User: The target is transcription elongation factor GreA.

Target sequence: MTATSENVAWLTQDAYDRLKQELEHLMGPARLEIAKRIEEARAEGDLSENGGYHAAKEEQGKQEARIHQLQQLLQRAQVGDPPDDGVVEPGMIVEIRFEGDDDVERFLLGSRELASLDNSVDLDVYSLKSPLGAAISGKKVGDTASYQAPNGSTITVEVVSAKPYGA

Starting binder: SSPREEVRALIRDIEILLAYVKEQMRRTKDEDRKRKLRDLFNILLALRIFLRKNPNIKITNPIVEENILLIVREIGMVVEQ

In silico complex, binder last:
């Protein structure tokens, strides 16, 4: 299956299922629980001084924002293995090698939603608008790409791997 | 020391800075600071590539000096956060 939009994000089936389960939990049981906590705090009769009420309302807002975020991500997700040609697409974990280096650098391409979902502090995110992100988008594993450093110099990288988030 | 030896020493200093900047990018949660660190990383990388291609250049060469001054300025911007 060919995805032709810069808004598409590749996910493994396992990652998709975990995110879908979280969304269903937030839309169902979690909504009910937070509504119950708010009603119990309200029933105590002093909302202006009730820290539990205000904390519950704040949590409700965060949960609703998370629901929206998950809905947007899952609507544009592509599930499965990437094409056998290894094309770099948004939502993938990409490994590159900078010219002259032996080491491989690993990052998530162009999906701040995925980065915020699990708060992974070990995985850098490069936007599609960044020079590196733009240069490697659409490249295949084994290709080279070049972009400009802030001083105007050309930096060249080799694409080493591109895999869906979750792999 | 010869120009070649000085270039090699500068490359080693750049490699130390590259490792430090990579660690700082991993640790920071501030997007503005991370962007500044990525700019610094790319400037360091570009200078190392240039020096590897010009192993006998004098480190007093204007191109090298200009990039060293840029690196120092970018470090100052990152440190002030």
């Amino acid at each position: 299956m060919t995805a032709t939009s810069e808004n598409v994000a590749w996910l493994t089936q396992d990652a998709y299922d975990r995110l879908k389960q979280e969304l269903e939990h937030l839309m169902g049981p979690a909504r009910l629980e937070i509504a119950k906590r708010i009603e119990e705090a309200r029933a105590e009769g002093d909302l202006s001084e009730n820290g539990g009420y205000h904390a519950a309302k704040e949590e409700q807002g965060k949960q609703e924002a998370r629901i929206h975020q998950l809905q947007q991500l899952l609507q544009r997700a592509q599930v499965g293995d990437p094409p056998d040609d290894g094309v770099v697409e948004p939502g993938m974990i990409v490994e590159i090698r900078f010219e002259g280096d032996d080491d491989v650098e690993r990052f998530l391409l162009g999906s701040r939603e995925l980065a915020s979902l699990d708060n992974s502090v070990d995985l850098d995110v490069y936007s599609l608008k960044s020079p590196l992100g733009a240069a490697i988008s659409g490249k295949k594993v084994g290709d080279t790409a070049s972009y400009q450093a802030p001083n105007g110099s050309t930096i060249t990288v080799e694409v080493v791997s591109a895999k869906p988030y979750g792999a | 020391s010869s120009p070649r030896e000085e270039v090699r020493a500068l490359i080693r200093d750049i490699e130390i800075l590259l490792a430090y900047v990579k660690e700082q990018m991993r640790r920071t949660k501030d997007e503005d600071r991370k962007r500044k660190l990525r700019d610094l990383f790319n400037i360091l990388l570009a200078l190392r590539i240039f020096l590897r291609k010009n192993p006998n250049i004098k480190i007093t060469n204007p191109i090298v000096e200009e990039n060293i001054l840029l690196i120092v300025r970018e470090i100052g911007m990152v440190v002030e956060q």

All structures and binding outcomes here are computed predictions, and none has been measured.

The first step combines binder replacements p.Ile43Val and p.Arg52Gln. Ile43 rests against target Pro150, and Arg52 hydrogen-bonds to the backbone of target Gly100. Keep or toss, binding-wise?

Reply: Toss; predicted binding worsens, and no reliable pose emerges. Both side chains get shorter and may no longer reach their partners, but their effects can't be separated.

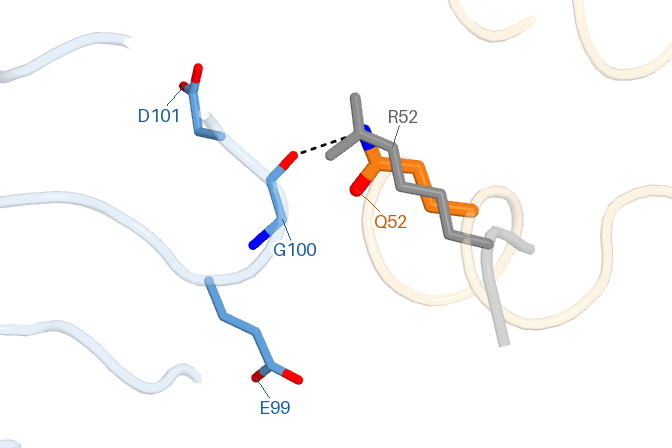
Binder p.Arg52Gln near Glu99, Gly100 and Asp101, with the old side chain gray, the new one orange and target residues blue. Here and below, any dashes link polar atoms that lie close in one sampled model; the discussion ignores those that don't recur across predictions.

User: Leu45, in the binder's second helix, contacts target Phe98 and Ile155. Is p.Leu45Ile likely to strengthen binding?

Reply: Yes, likely. Ile45 keeps both partners, and binder Ala46 now meets Ile155 too. The earlier branching of isoleucine may fit this hydrophobic patch better. This becomes the parent for further replacements.

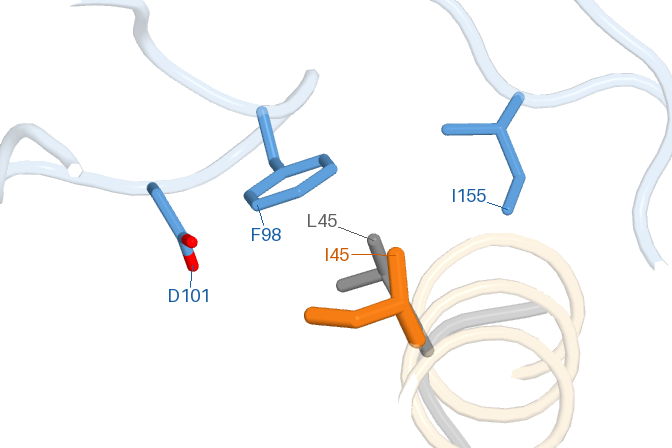
Binder p.Leu45Ile beside target Phe98, Asp101 and Ile155.

User: Ile45 now sits against that same pair. What's the binding outcome of p.Ile45Val?

Reply: A predicted reduction, so Ile45 stays. Valine touches both residues, but binder Ile49 loses target Glu99. Being a carbon smaller, valine probably fills the patch less well.

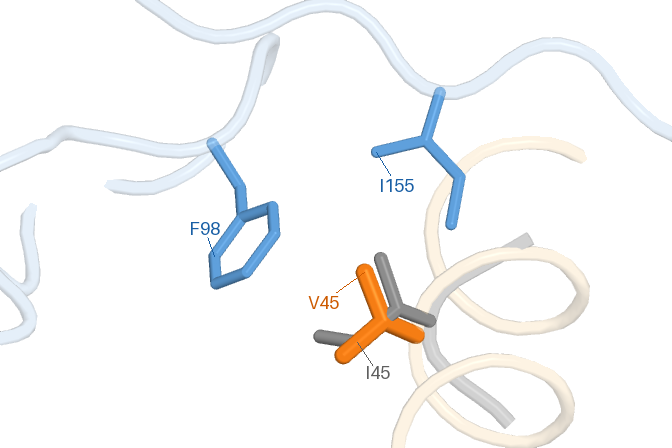
Binder p.Ile45Val with target Phe98 and Ile155.

User: Binder Glu31 only grazes target Arg112. Keep or toss p.Glu31Gln?

Reply: Either. Predicted binding is essentially unaffected, and the parent stands. Gln31 has no lasting target contact, suggesting that the charge contributes little.

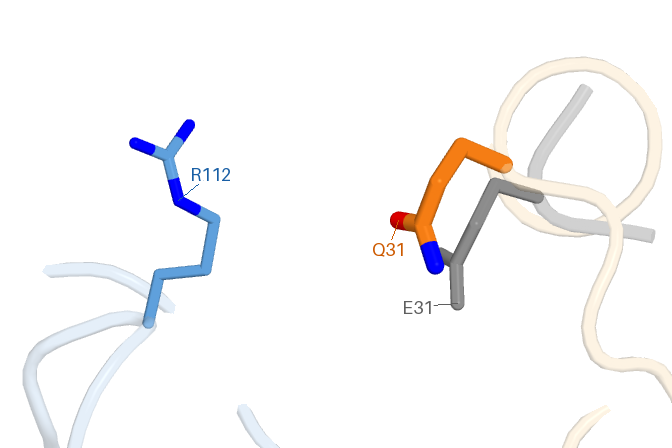
Binder p.Glu31Gln near target Arg112.

User: Binder Lys22 and Lys53 form salt bridges with target Glu105 and Glu99, respectively. Is p.Lys22Met with p.Lys53Gln likely to strengthen binding?

Reply: No, it probably weakens it greatly, and both lysines stay. Met22 just brushes Glu105 and Asp124, Gln53 hardly reaches Gly100, and binder Ile49 loses Glu99. Removing positive charges facing an acidic surface is the likely cause, though either replacement could dominate.

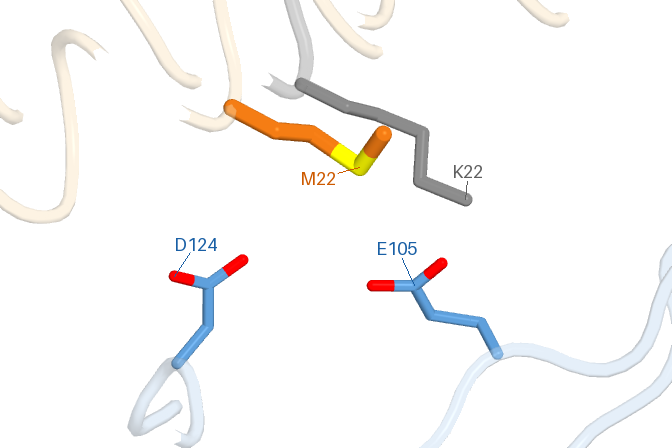
Binder p.Lys22Met with target Glu105 and Asp124.

User: Binder Ile43 contacts target Pro150, and Leu70, in the third helix, contacts target Asn151. What's the binding outcome of p.Ile43Leu with p.Leu70Phe?

Reply: A predicted improvement, making this the parent. Leu43 reaches both Pro150 and Asn151, while Phe70 lies against Asn151. Together they may cover this loop better, even though binder Arg26 loses its packing against Asp122 and Lys34 approaches the similarly charged Arg112.

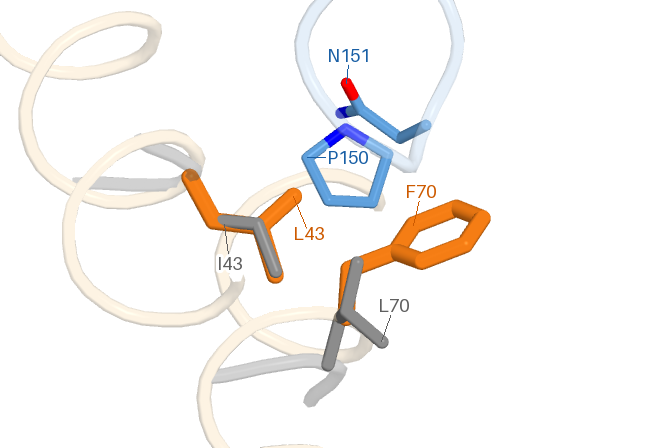
Binder p.Ile43Leu and p.Leu70Phe beside target Pro150 and Asn151.

User: Binder Arg26 skims target Asp122 and Asp124, while Arg48 forms a salt bridge with target Asp101. Keep or toss p.Arg26Gln with p.Arg48Glu?

Reply: Toss; predicted binding worsens sharply, with no trustworthy pose. Glu48 would put a negative charge beside Asp101, a plausible cause, although Gln26 may contribute.

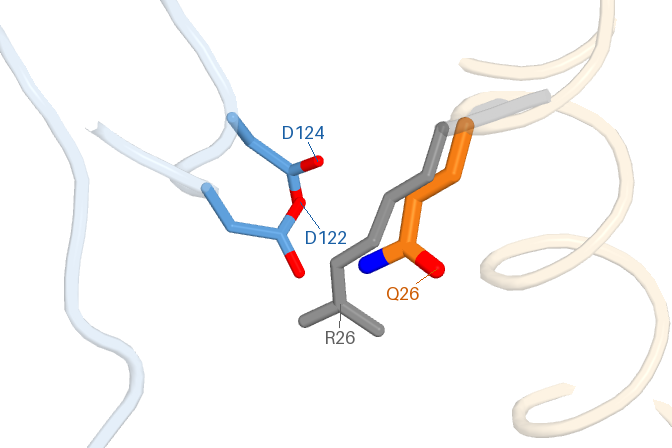
Binder p.Arg26Gln, overlaid on the parent's pose, near target Asp122 and Asp124.

User: In this parent, binder Glu31 has a salt bridge to target Arg112. Is p.Glu31Arg likely to strengthen binding?

Reply: No, probably neutral, so Glu31 stays. Arg31 puts a positive charge near Arg112, while binder Lys34 is no longer close to it. These shifts may cancel, or position 31 may simply matter little.

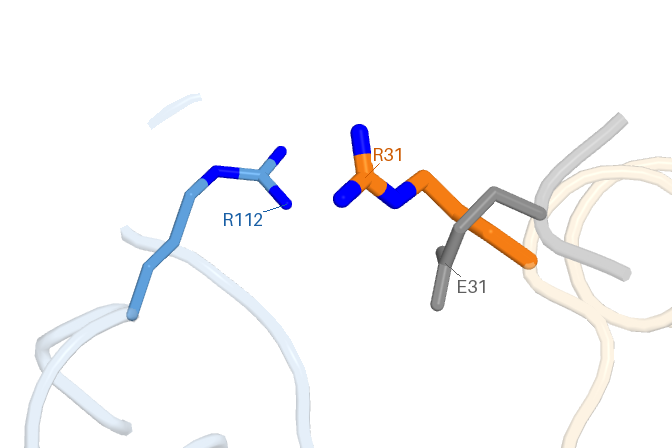
Binder p.Glu31Arg beside target Arg112.

User: Binder Lys34 lies near target Arg112, and Leu43 covers target Pro150 and Asn151. What's the binding outcome of p.Lys34Arg with p.Leu43Asn?

Reply: A predicted reduction, so neither is kept. Arg34 presses against Arg112, and Asn43 retains both contacts while adding a hydrogen bond to the Asn151 backbone. Crowded positive charges or lost hydrophobic character may outweigh that bond.

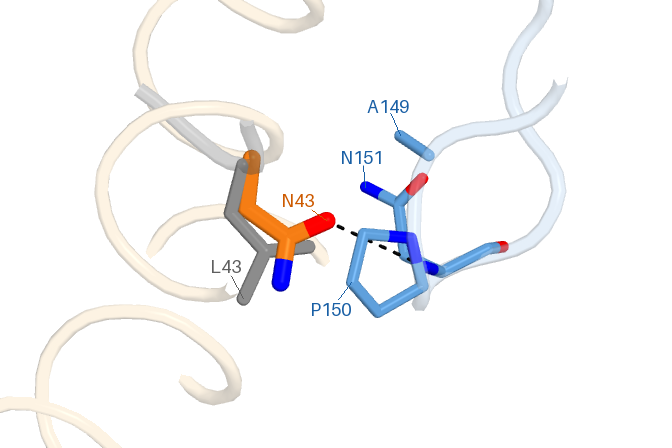
Binder p.Leu43Asn with target Ala149, Pro150 and Asn151.

User: Binder Glu31 pairs with target Arg112, and Asn67 hydrogen-bonds to target Asn151. Keep or toss p.Glu31Ser with p.Asn67Arg?

Reply: Either. Predicted binding stays about level, and the parent is unchanged. Ser31 has no persistent partner, Arg67 lightly touches Asn151 and Ser153, and binder Phe70 gains Pro150. The lost bonds may be minor, or offset by that packing.

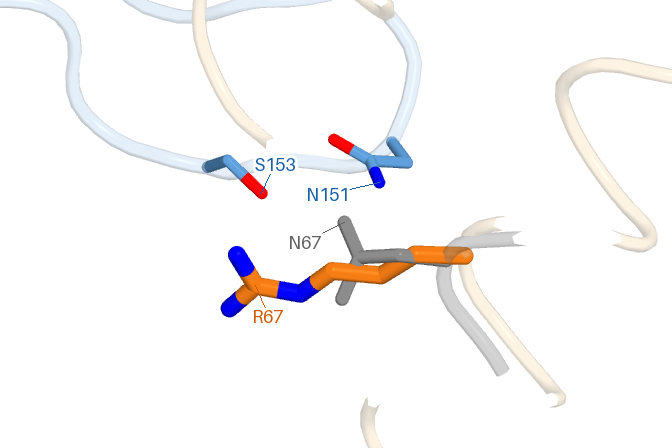
Binder p.Asn67Arg near target Asn151 and Ser153.

User: Binder Glu31 and Arg48 make salt bridges to target Arg112 and Asp101, respectively. Is p.Glu31Asn with p.Arg48Gln likely to strengthen binding?

Reply: No, it probably weakens it severely, and the pair is dropped. No dependable pose is found. Since position 31 tolerates other replacements, losing Arg48 is the likelier cause.

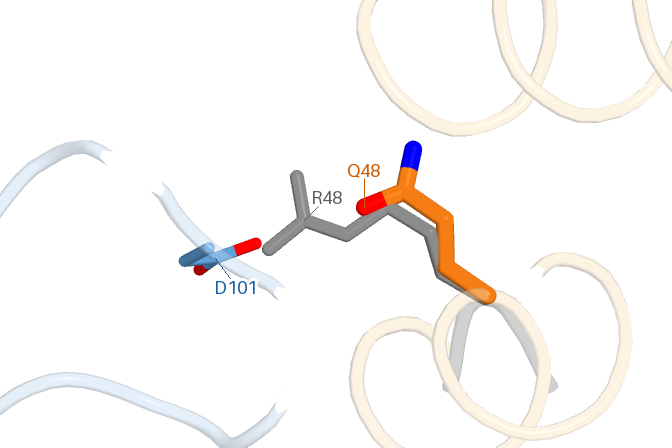
Binder p.Arg48Gln, overlaid on the parent's pose, beside target Asp101.

User: Binder Ala46 nestles against target Ile155. What's the binding outcome of p.Ala46Asp?

Reply: A large predicted reduction, without a credible pose, so Ala46 stays. Aspartate probably forces extra bulk and charge against a hydrophobic side chain, where shedding its water is costly.

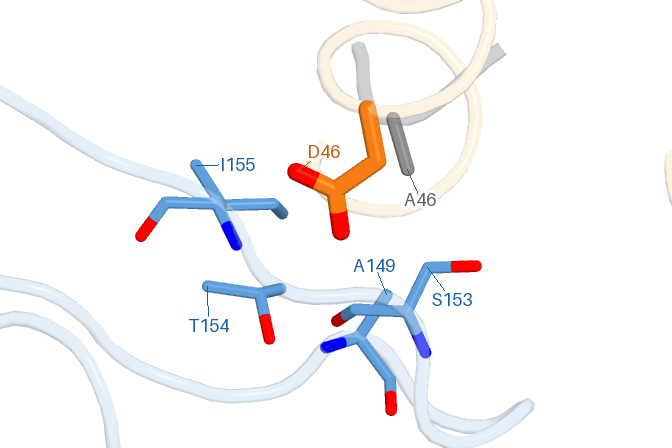
Binder p.Ala46Asp, overlaid on the parent's pose, with target Ala149, Ser153, Thr154 and Ile155.

User: Binder Leu43 contacts target Pro150 and Asn151, and Ile49 leans on target Glu99. Keep or toss p.Leu43Ile with p.Ile49Met?

Reply: Toss; modelled binding worsens. Met49 spreads across Phe98, Glu99, Ile155 and Thr156, but Ile43 loses Asn151 and binder Ile45 loses Ile155. Lys34 also ends up farther from Arg112. Methionine's wider reach may not make up for poorer loop coverage, though neither replacement is isolated.

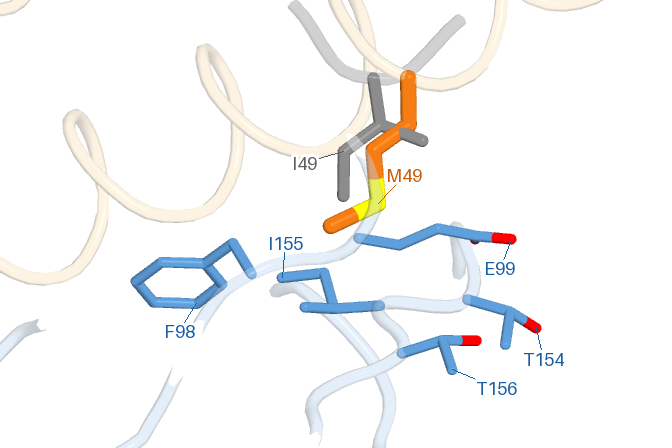
Binder p.Ile49Met among target Phe98, Glu99, Thr154, Ile155 and Thr156.

User: Binder Arg38 sits close to target Arg112, and Ile49 touches target Glu99. Is p.Arg38Gln with p.Ile49Leu likely to strengthen binding?

Reply: Yes, likely, and this becomes the parent. Gln38 lies against Tyr126 and Leu49 keeps Glu99, although binder Ile45 and Ala46 both lose Ile155. Relief of repulsion from Arg112 is a plausible reason, but leucine may contribute too.

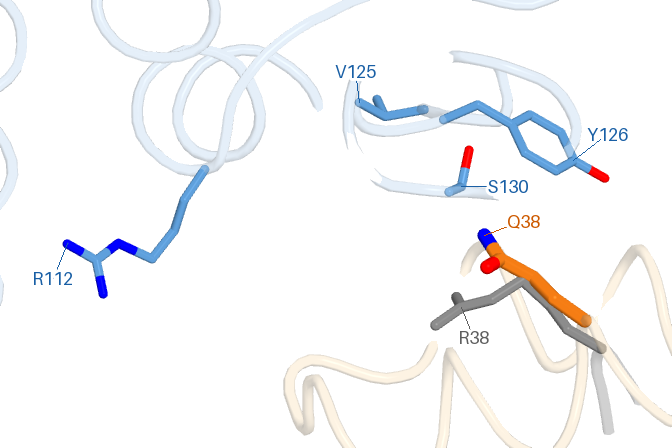
Binder p.Arg38Gln with target Arg112, Val125, Tyr126 and Ser130.

User: Binder Arg48 still has its salt bridge to target Asp101. What's the binding outcome of p.Arg48Met?

Reply: A steep predicted reduction, with no convincing pose, so Arg48 stays. Methionine is long but uncharged. Together with the glutamate and glutamine variants, this lone replacement suggests that pairing with Asp101 is central.

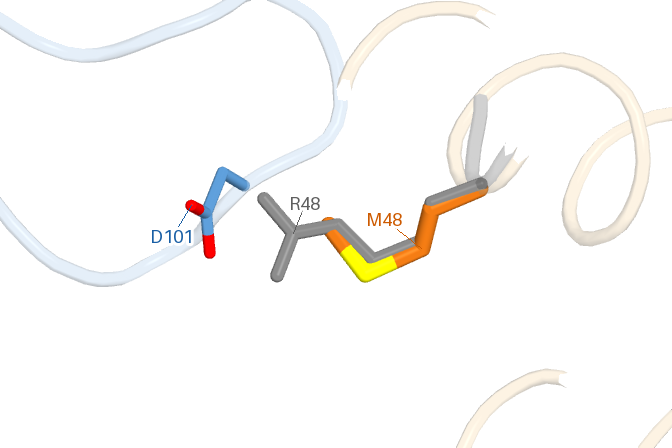
Binder p.Arg48Met, overlaid on the parent's pose, near target Asp101.

User: Binder Ile45 contacts target Phe98, while Arg52 bonds to the target's Gly100 backbone and pairs with Asp101. Keep or toss p.Ile45Ala with p.Arg52Ser?

Reply: Toss; predicted binding worsens drastically, and no reliable pose remains. Alanine probably leaves a gap at Phe98, and serine is too short to stand in for arginine. Either loss could be responsible.

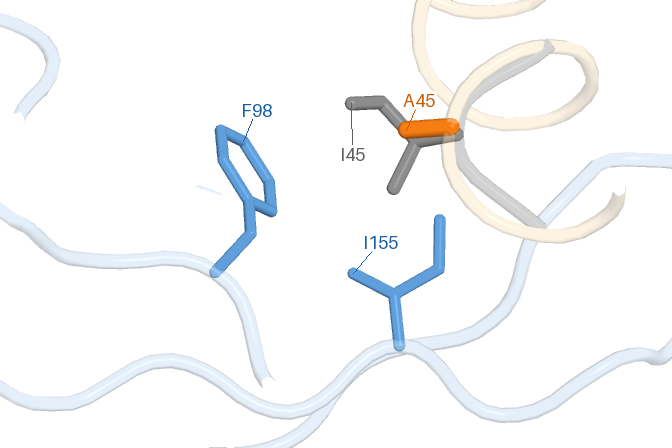
Binder p.Ile45Ala, overlaid on the parent's pose, with target Phe98 and Ile155.

User: Which design is best overall, and what does this target want?

Reply: The best carries p.Arg38Gln, p.Ile43Leu, p.Leu45Ile, p.Ile49Leu and p.Leu70Phe. It is predicted to bind far better than the start, with a confidently modelled interface.

Final binder: SSPREEVRALIRDIEILLAYVKEQMRRTKDEDRKRKLQDLFNLLIALRLFLRKNPNIKITNPIVEENILFIVREIGMVVEQ

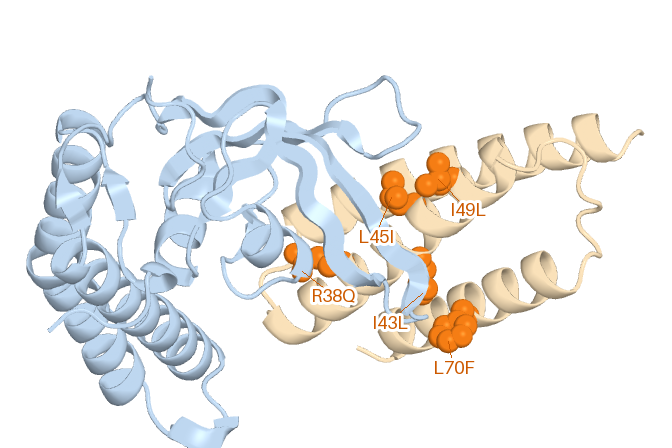
The whole final complex, with the target pale blue, the binder pale orange and side chains that differ from the start as orange spheres.

The predictions favor positive side chains facing the target's acidic residues, above all binder Arg48 at Asp101. Arg52 at Gly100 and Asp101, Lys22 at Glu105 and Lys53 at Glu99 also look valuable, though they are only changed in pairs.

For packing, they favor isoleucine at binder position 45 against target Phe98 and a small, uncharged residue at 46. Leu43 with Phe70 suits the target's Pro150–Asn151 loop, and Gln38 with Leu49 suits Tyr126 and Glu99. Binder Asn42 hydrogen-bonds to Tyr147 and Phe41 meets Phe98, but neither is varied. Position 31 is permissive.

The predictions argue against removing the charge at binder position 48, shrinking 45, putting aspartate at 46 and, more tentatively, keeping a positive charge at 38 beside target Arg112.